The target was a bacterial Pleckstrin homology domain-containing protein from Bacillaceae. Its site combined a strand rich in charged residues with neighboring helices and loops. The binder was a 122-residue nanobody (VHH).

Target sequence: MKTILFEENQLVITLSGFELVLGLKHKIEVPYREIKDVSIEDVHQFLWKIYGTHVGASKYGYFKKDGVNYFMATSTHNGNLVLTLNNHKYDKIILEVDHVEDVLQQIQNKLRTHI

Starting binder: EVQLVESGGGLVQPGGSLRLSCAASGFYIRYTWMSWVRQAPGKGLEWIGRIAIDGSTNYNPSLKSLVTISRDNSKNTLYLQMNSLRAEDTATYYCARLYVRGPDYPFDAAIWGQGTTVTVSS

This is the structural model for those sequences.
Amino acid sequence: MKTILFEENQLVITLSGFELVLGLKHKIEVPYREIKDVSIEDVHQFLWKIYGTHVGASKYGYFKKDGVNYFMATSTHNGNLVLTLNNHKYDKIILEVDHVEDVLQQIQNKLRTHI
Amino acid sequence: EVQLVESGGGLVQPGGSLRLSCAASGFYIRYTWMSWVRQAPGKGLEWIGRIAIDGSTNYNPSLKSLVTISRDNSKNTLYLQMNSLRAEDTATYYCARLYVRGPDYPFDAAIWGQGTTVTVSS
Repeated sequence: MKTILFEENQLVITLSGFELVLGLKHKIEVPYREIKDVSIEDVHQFLWKIYGTHVGASKYGYFKKDGVNYFMATSTHNGNLVLTLNNHKYDKIILEVDHVEDVLQQIQNKLRTHI
Repeated sequence: EVQLVESGGGLVQPGGSLRLSCAASGFYIRYTWMSWVRQAPGKGLEWIGRIAIDGSTNYNPSLKSLVTISRDNSKNTLYLQMNSLRAEDTATYYCARLYVRGPDYPFDAAIWGQGTTVTVSS
């Protein structure tokens, strides 16, 4: 299970249960100023697993391709939340989340109100 | 992979009309700001207009009477309707997905298409 908390100046992404075990990561803090873009995408591309879990369509943990660092927490290829970041450990964070359209809108609102 | 592909360009006579298409794959245009831009031979880029997530449009004032931007979210396709075409409208036309933080910068796009060429000549 993953939770997205909207703090004053950052997102906090928390993984728990099996997703914590599969991704070997509990919490990721992402300042709003470091989020360049957010979208909903279908992610089919091959990524090199650095650590975590990759079984079928499921990817959890740290992945890399062509110099781009990814944190993944997905079980499907389609309809994933994609964060594109500047000056963060990860260049992209890709998550399967419930109510992804609502989450997208909340993030978009935060980005437009933080310079 | 995330892609934009323009189509519908070609040769058209002055006074004619043309509708360009921009097919998106790998993402959903309904959740993004989209834009049309053109480049005439030997000239810089010229912003045509944009469509917001809610479907509202903004246009370059000099082109507003000649163009209409629309989309079909079920086909994941953006359109540019152009009317009363003139020789000066000869250009390569590009669609683009805009960054969330940069919708006020018409040339700072997250993704560009390859372009489609429109030639207005008799």

Numbering is sequential along each chain and follows no antibody scheme. All structures and binding changes were computed, and none was measured in the lab.

In the starting model, binder G26, F27, Y28 and Y31 of CDR1 lay along target strand residues I40 to D42, with Y31 also reaching the helix that carried target E101, L104 and Q108. Binder R97, Y99 and V100 of CDR3 gathered around target D37, while binder R101 hydrogen-bonded to the target backbone nearby. Each variant was built on, and compared with, the best design so far, called the template.

## Variant 1

Y28R+Y31Q+Y99Q: predicted binding deteriorated versus the template. Each of these binder tyrosines had supplied both packing and hydrogen bonding: Y28 at target I40 and D42, Y31 at target I40, E101 and L104, and Y99 at target K36 and D37. The variant could not be placed reliably, but flexible polar side chains were probably poor replacements for the rings.

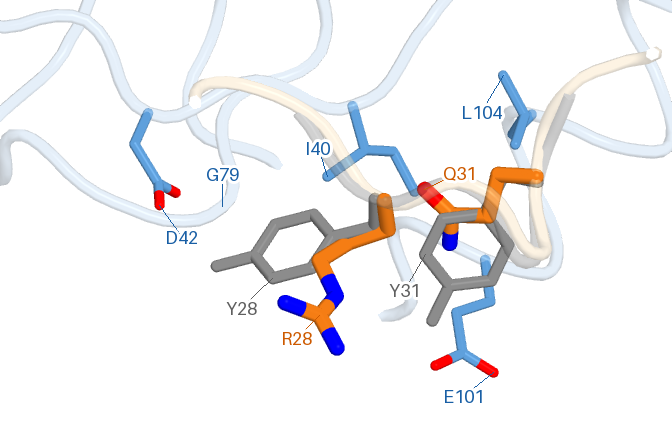
Y31Q and Y28R laid onto the template's pose, with old side chains gray, new ones orange, and target residues including I40, D42, E101 and L104 blue. Here and below, any dashes link polar atoms that lie close in one sampled model; the text counts only contacts that most of the models share.

## Variant 2

Predicted affinity after I53Y stood about level with that of the template, which was kept. Binder I53, in CDR2, had only grazed target Q108. The tyrosine's placement was uncertain, though a position at the rim of the interface may have had room for it.

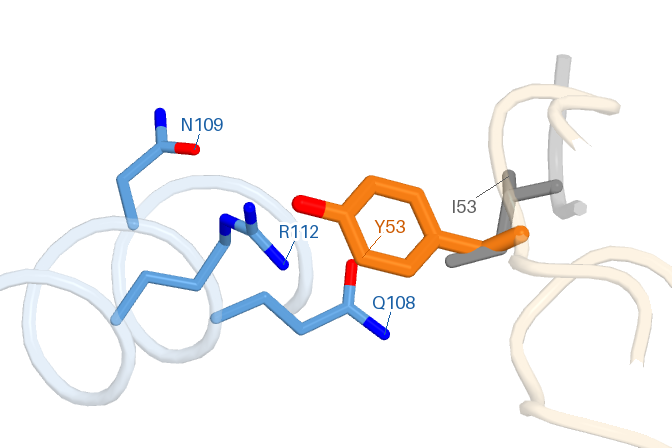
I53Y beside target Q108, N109 and R112.

## Variant 3

The T32Y+A52E+Y99N+P103V variant's computed affinity for the target decreased. Of the binder residues replaced, only Y99 had made steady contact, at target K36 and D37. No dependable pose emerged, and the decline could not be assigned to any one substitution.

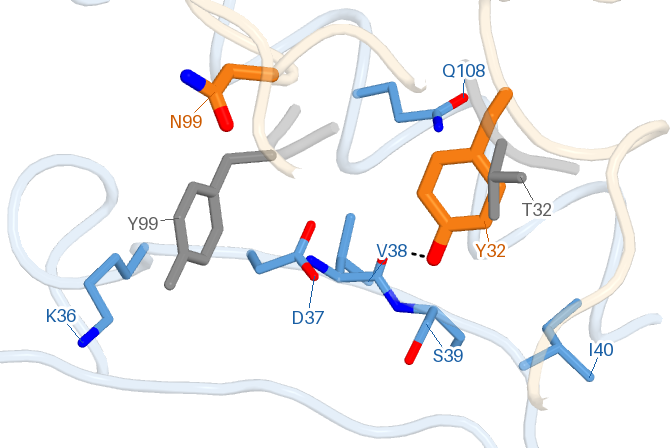
T32Y and Y99N with target K36 to I40 and Q108.

## Variant 4

The Y28F+R97E+R101H variant was predicted to engage the target less strongly than the template did. Binder R97 had formed salt bridges with target D37 and E41, so glutamate there probably met repulsion. Phenylalanine also lacked the hydroxyl of binder Y28, and histidine lacked the reach of binder R101. With the new pose unresolved, all three remained possible causes.

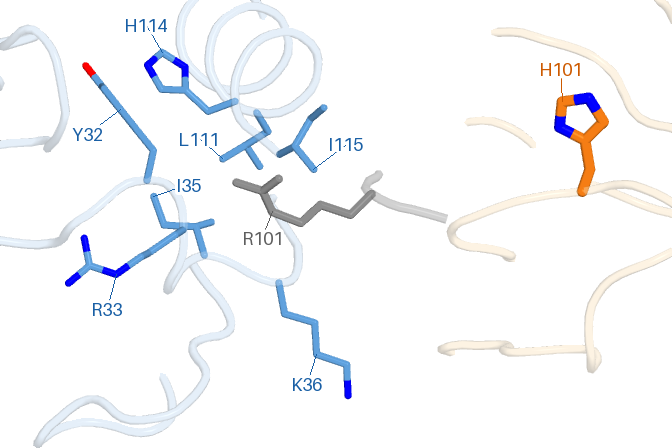
R101H laid onto the template's pose, near target Y32, I35 and H114.

## Variant 5

Applied to the template, I53S disfavored modelled binding. A small polar side chain replaced a hydrophobic one in CDR2, and the binder's position became uncertain. The faint earlier contact with target Q108 did not explain the loss.

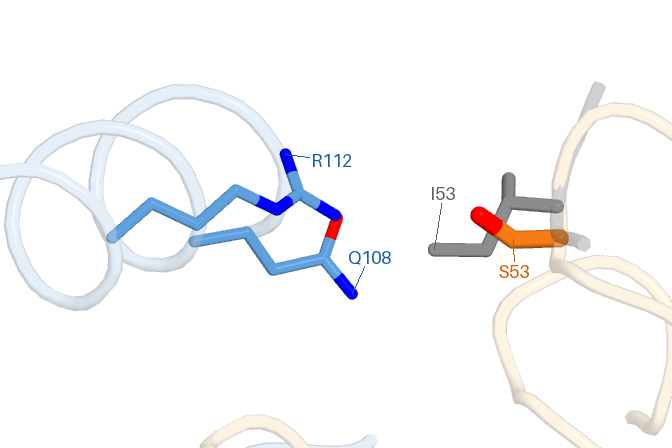
I53S beside target Q108 and R112.

## Variant 6

With R101D, expected binding fell below the template's. Binder R101 had hydrogen-bonded to the backbone of target Y32, I35 and H114. Arginine is long and donates hydrogen bonds to carbonyl oxygens, which a short, negative aspartate cannot do. This was the likely cause, although no reliable pose was available to confirm it.

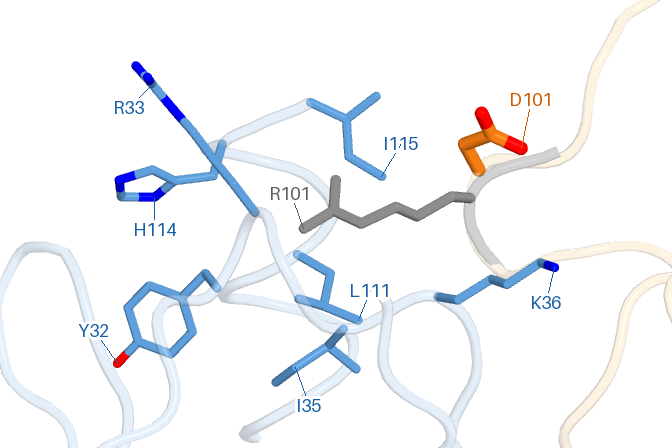
R101D among target Y32, R33, I35, K36 and H114.

## Variant 7

Modelled affinity after R97Y+V100I+R101H stood below that of the template. The binder gave up the positive charge facing target D37 and E41 and the arginine that reached the target backbone. It also added bulk where its V100 had fitted against target D37, Q108 and L111. The resulting pose was too uncertain to separate these effects.

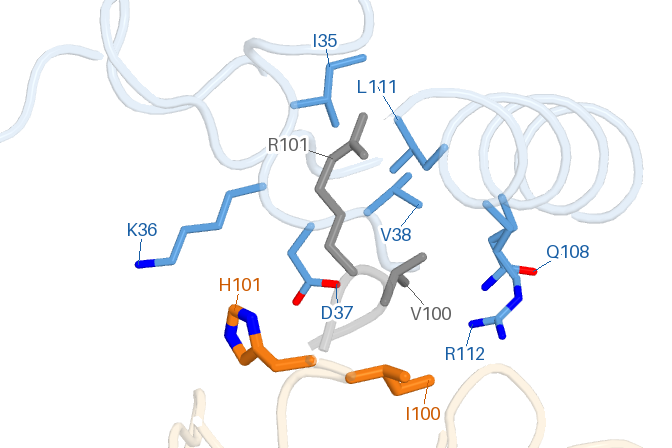
R101H and V100I laid onto the template's pose, near target I35, D37, Q108 and L111.

## Variant 8

The G26N variant's predicted affinity increased, and it became the template. This CDR1 position made the same backbone-to-backbone hydrogen bond with target D42 before and after, so no new contact accounted for the gain. Asparagine is less flexible than glycine and may have helped hold the loop in its bonding conformation.

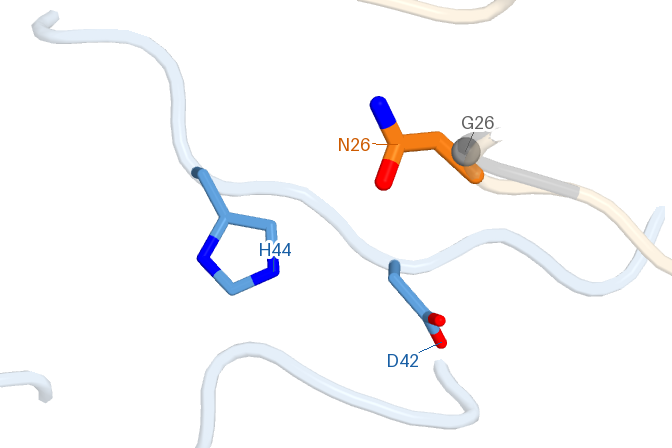
G26N beside target D42 and H44.

## Variant 9

The F27Y+Y28H+R97E+R101G variant was computed to engage the target far less strongly than the template did. It set a negative charge opposite target D37 and E41 and removed the arginine that had bonded to the backbone of target Y32, I35, L111 and H114. It also altered the CDR1 rings near target I40 to D42. No trustworthy pose was found, and several penalties may have added up.

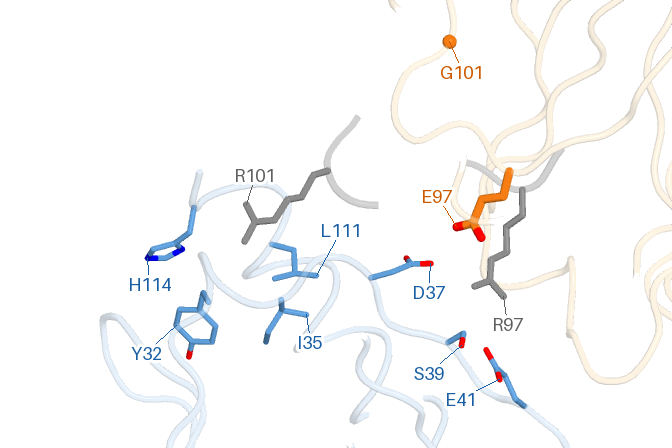
R101G and R97E laid onto the template's pose, near target Y32, I35, D37, E41 and H114.

## Variant 10

Applied to the template, N26K+I53V+R97K+Y99N favored predicted binding, and all four substitutions were carried forward. Binder K26 kept the backbone bond to target D42, and binder V53 still only brushed target Q108. Binder K97 paired with target D37 but no longer with E41, while binder N99 rested against target K36.

New backbone-to-backbone bonds joined binder Y28 to target I40 and binder V100 to target K36, although binder R101 lost its bonds to target Y32 and H114 and its packing with L111. Smaller side chains at binder positions 97 and 99 may have let the loops settle against the strand, but this variant isolated none of its substitutions.

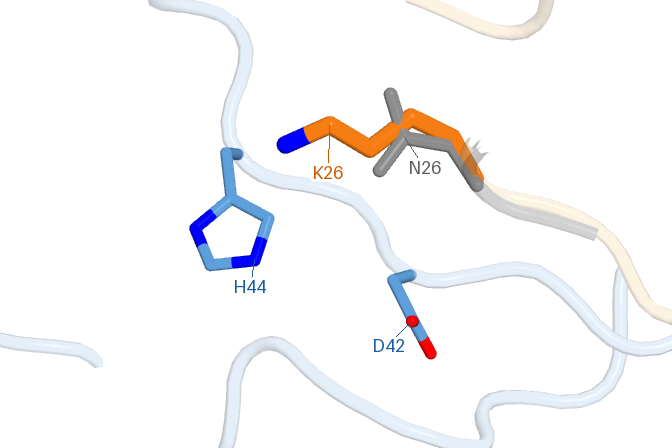
N26K beside target D42 and H44.

## Variant 11

K97R: computed binding deteriorated versus the template. The restored arginine bridged target E41 as well as D37, yet binder V100 lost its packing against target D37. The bulkier charged group plausibly disturbed the fit of CDR3 by more than the added salt bridge repaid. Lysine was retained.

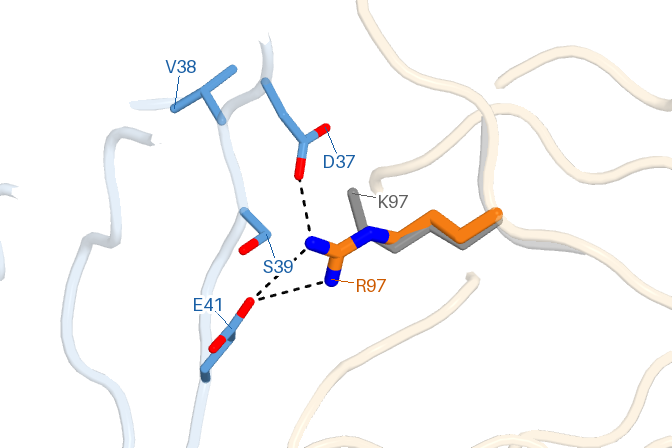
K97R with target D37, V38, S39 and E41.

## Variant 12

Predicted affinity after G102S+P103V+Y105D stood far above that of the template, and this variant took its place. None of these CDR3 positions had been in steady contact, and afterwards only binder V103 was, lying against target R112. Elsewhere, binder W33 gained packing with target Q108 and R112, and binder N99 with target D37. The backbone pairings gained in variant 10 were lost.

Replacing glycine and proline probably reshaped the loop, bringing nonpolar groups onto the long side chains of the target helix. P103V had also been part of the unfavorable variant 3, and the credit here belonged to the set.

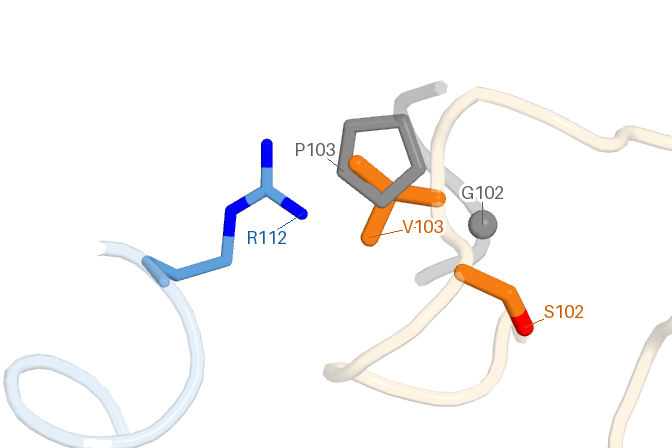
P103V and G102S beside target R112.

## Variant 13

The A52E variant's modelled affinity was roughly maintained, and the template stayed unchanged. Neither alanine nor glutamate at this CDR2 position touched the target consistently, which suggested that the added charge lay outside the interface.

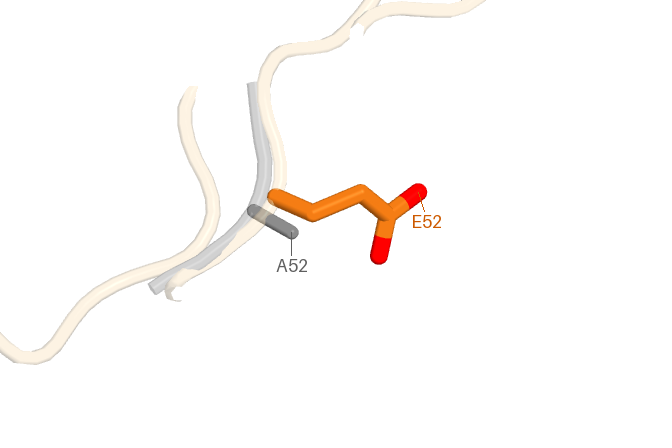
A52E, with no target residue close enough to be drawn.

## Variant 14

The R101G variant was expected to engage the target less strongly than the template did. In this template, binder R101 again hydrogen-bonded to the backbone of target Y32, I35 and H114, and it lay against target R33 and K36. Glycine preserved only a main-chain bond with target K36. New contacts from binder F27 to target E41 and from binder Y28 to target I40 apparently did not compensate.

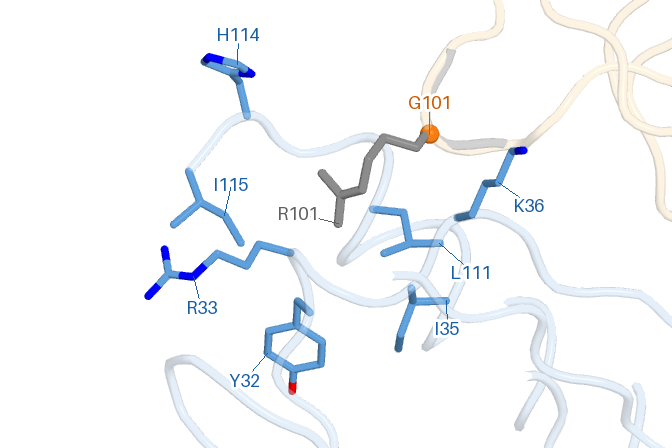
R101G among target Y32, R33, I35, K36 and H114.

## Variant 15

Applied to the template, L98Y disfavored computed binding. Both side chains at this CDR3 position made only glancing contact with target D37, but binder V100 lost a backbone hydrogen bond to target R112. The larger ring may have acted indirectly by distorting the loop.

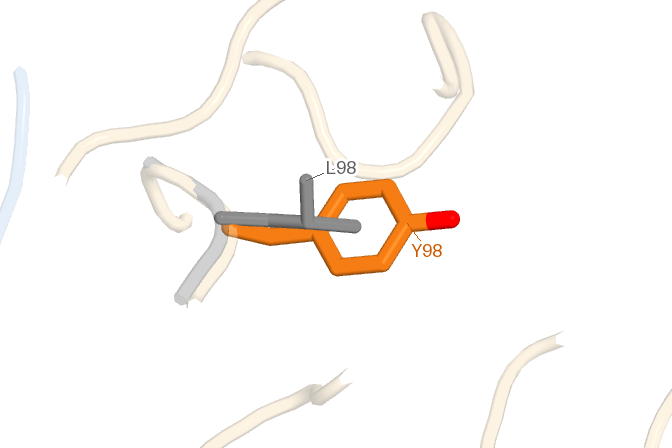
L98Y, with no target residue near enough to appear.

## Variant 16

With K26G+K97R+V103P, predicted binding deteriorated sharply versus the template. Binder G26 lost the backbone bond to target D42, binder P103 scarcely reached target R112, and binder R97 bridged only target D37. Packing also disappeared between binder W33 and target Q108, and between binder N99 and target K36 and D37. Together, these reversions appeared to loosen the hold on both strand and helix.

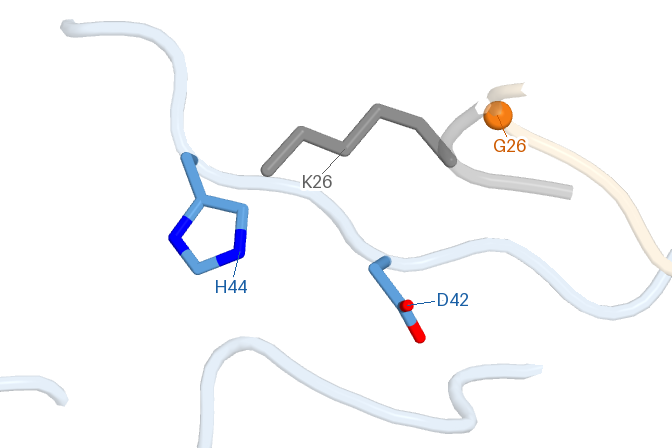
K26G beside target D42 and H44.

## Variant 17

Modelled affinity after K26G+V53I+S102G+D108G stood far below that of the template. Contacts at the substituted positions were unchanged, including the backbone bond to target D42. However, binder W33 left target Q108, binder V100 lost its bond to target R112, and binder R101 exchanged contact with target R33 for L111. Three added glycines may have made the loops too flexible, though their separate effects were unknown.

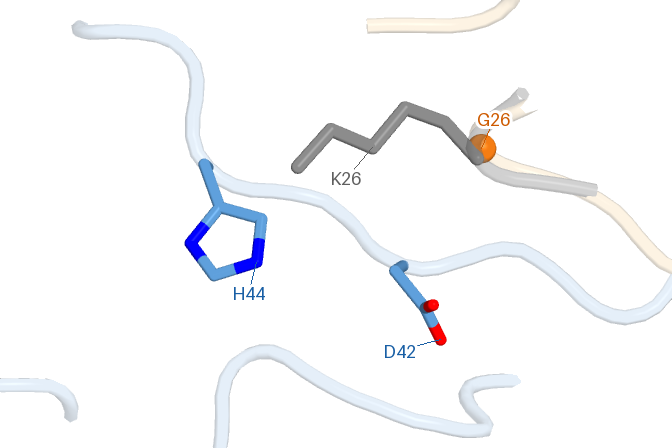
K26G with target D42 and H44.

## Variant 18

The Y31K variant's predicted affinity decreased greatly. Binder Y31 had covered target I40, E101 and L104 and hydrogen-bonded to E101. Lysine kept the backbone bond to target Q108 and reached target Q105, but formed no salt bridge with target E101. The pose shifted, and binder W33, N99 and R101 lost contacts too. The ring had probably anchored the binder on a hydrophobic patch that lysine could not cover.

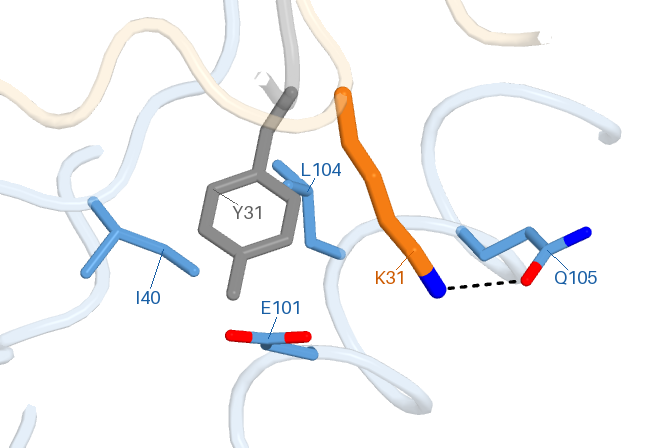
Y31K with target I40, E101, L104 and Q105.

## Variant 19

The A110H variant was modelled as engaging the target far less strongly than the template did. Binder A110, near the end of CDR3, had only skimmed target D37. Histidine pressed against that residue, and binder Y28 regained its backbone bond with target I40, but binder V103 came away from target R112. Added bulk may have levered the loop off the helix, though the contacts only partly explained so large a loss.

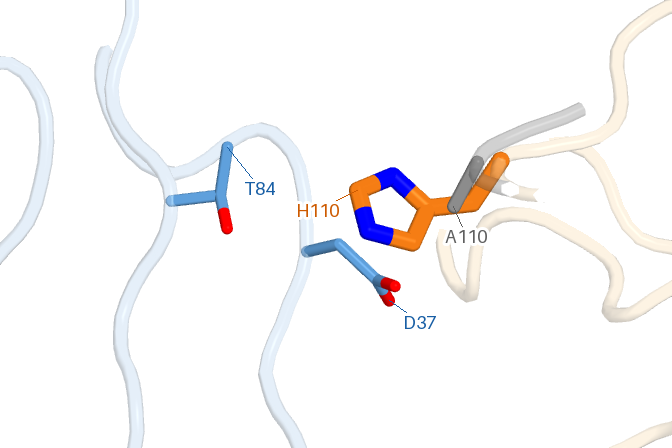
A110H with target D37 and T84.

## The resulting design

Variant 12 was the best design overall, with a confidently modelled interface and far better predicted binding than the starting binder. It carried G26K+I53V+R97K+Y99N+G102S+P103V+Y105D.

Final binder: EVQLVESGGGLVQPGGSLRLSCAASKFYIRYTWMSWVRQAPGKGLEWIGRIAVDGSTNYNPSLKSLVTISRDNSKNTLYLQMNSLRAEDTATYYCAKLNVRSVDDPFDAAIWGQGTTVTVSS

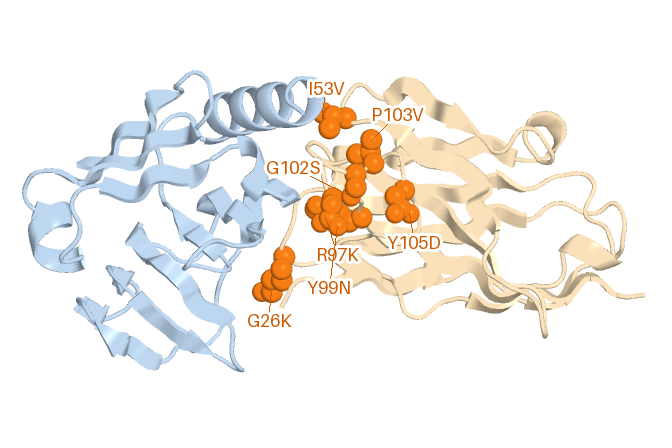
The whole final complex, with the target pale blue, the binder pale orange, and side chains that differ from the start as orange spheres.

## What the predictions favored

The predictions favored a binder that held the target's strand and adjacent helix together. In CDR1, that meant binder Y31 on target I40, E101 and L104, binder W33 against target Q108 and R112, and asparagine or lysine at position 26, whose backbone bonded to target D42. Binder Y28 lay on target I40 and D42, although it was never substituted alone.

In CDR3, lysine at position 97, facing target D37, was preferred to arginine in the direct comparison. Binder R101 supplied a long hydrogen-bond donor for the backbone of target Y32, I35 and H114, and neither aspartate nor glycine could replace it. Compact residues completed the fit: binder N99 at target K36 and D37, binder V100 at target Q108, L111 and R112, and binder V103 at target R112. The evidence supported keeping V103 together with binder S102 and D105.

The predictions argued against lysine at binder position 31, serine at 53 and bulky rings at 98 or 110. Less directly, combined substitutions counted against an acid at 97 and extra glycines in the loops. An added salt bridge or backbone bond along the strand did not by itself signal better predicted binding, and the largest gain came alongside new packing on the helix.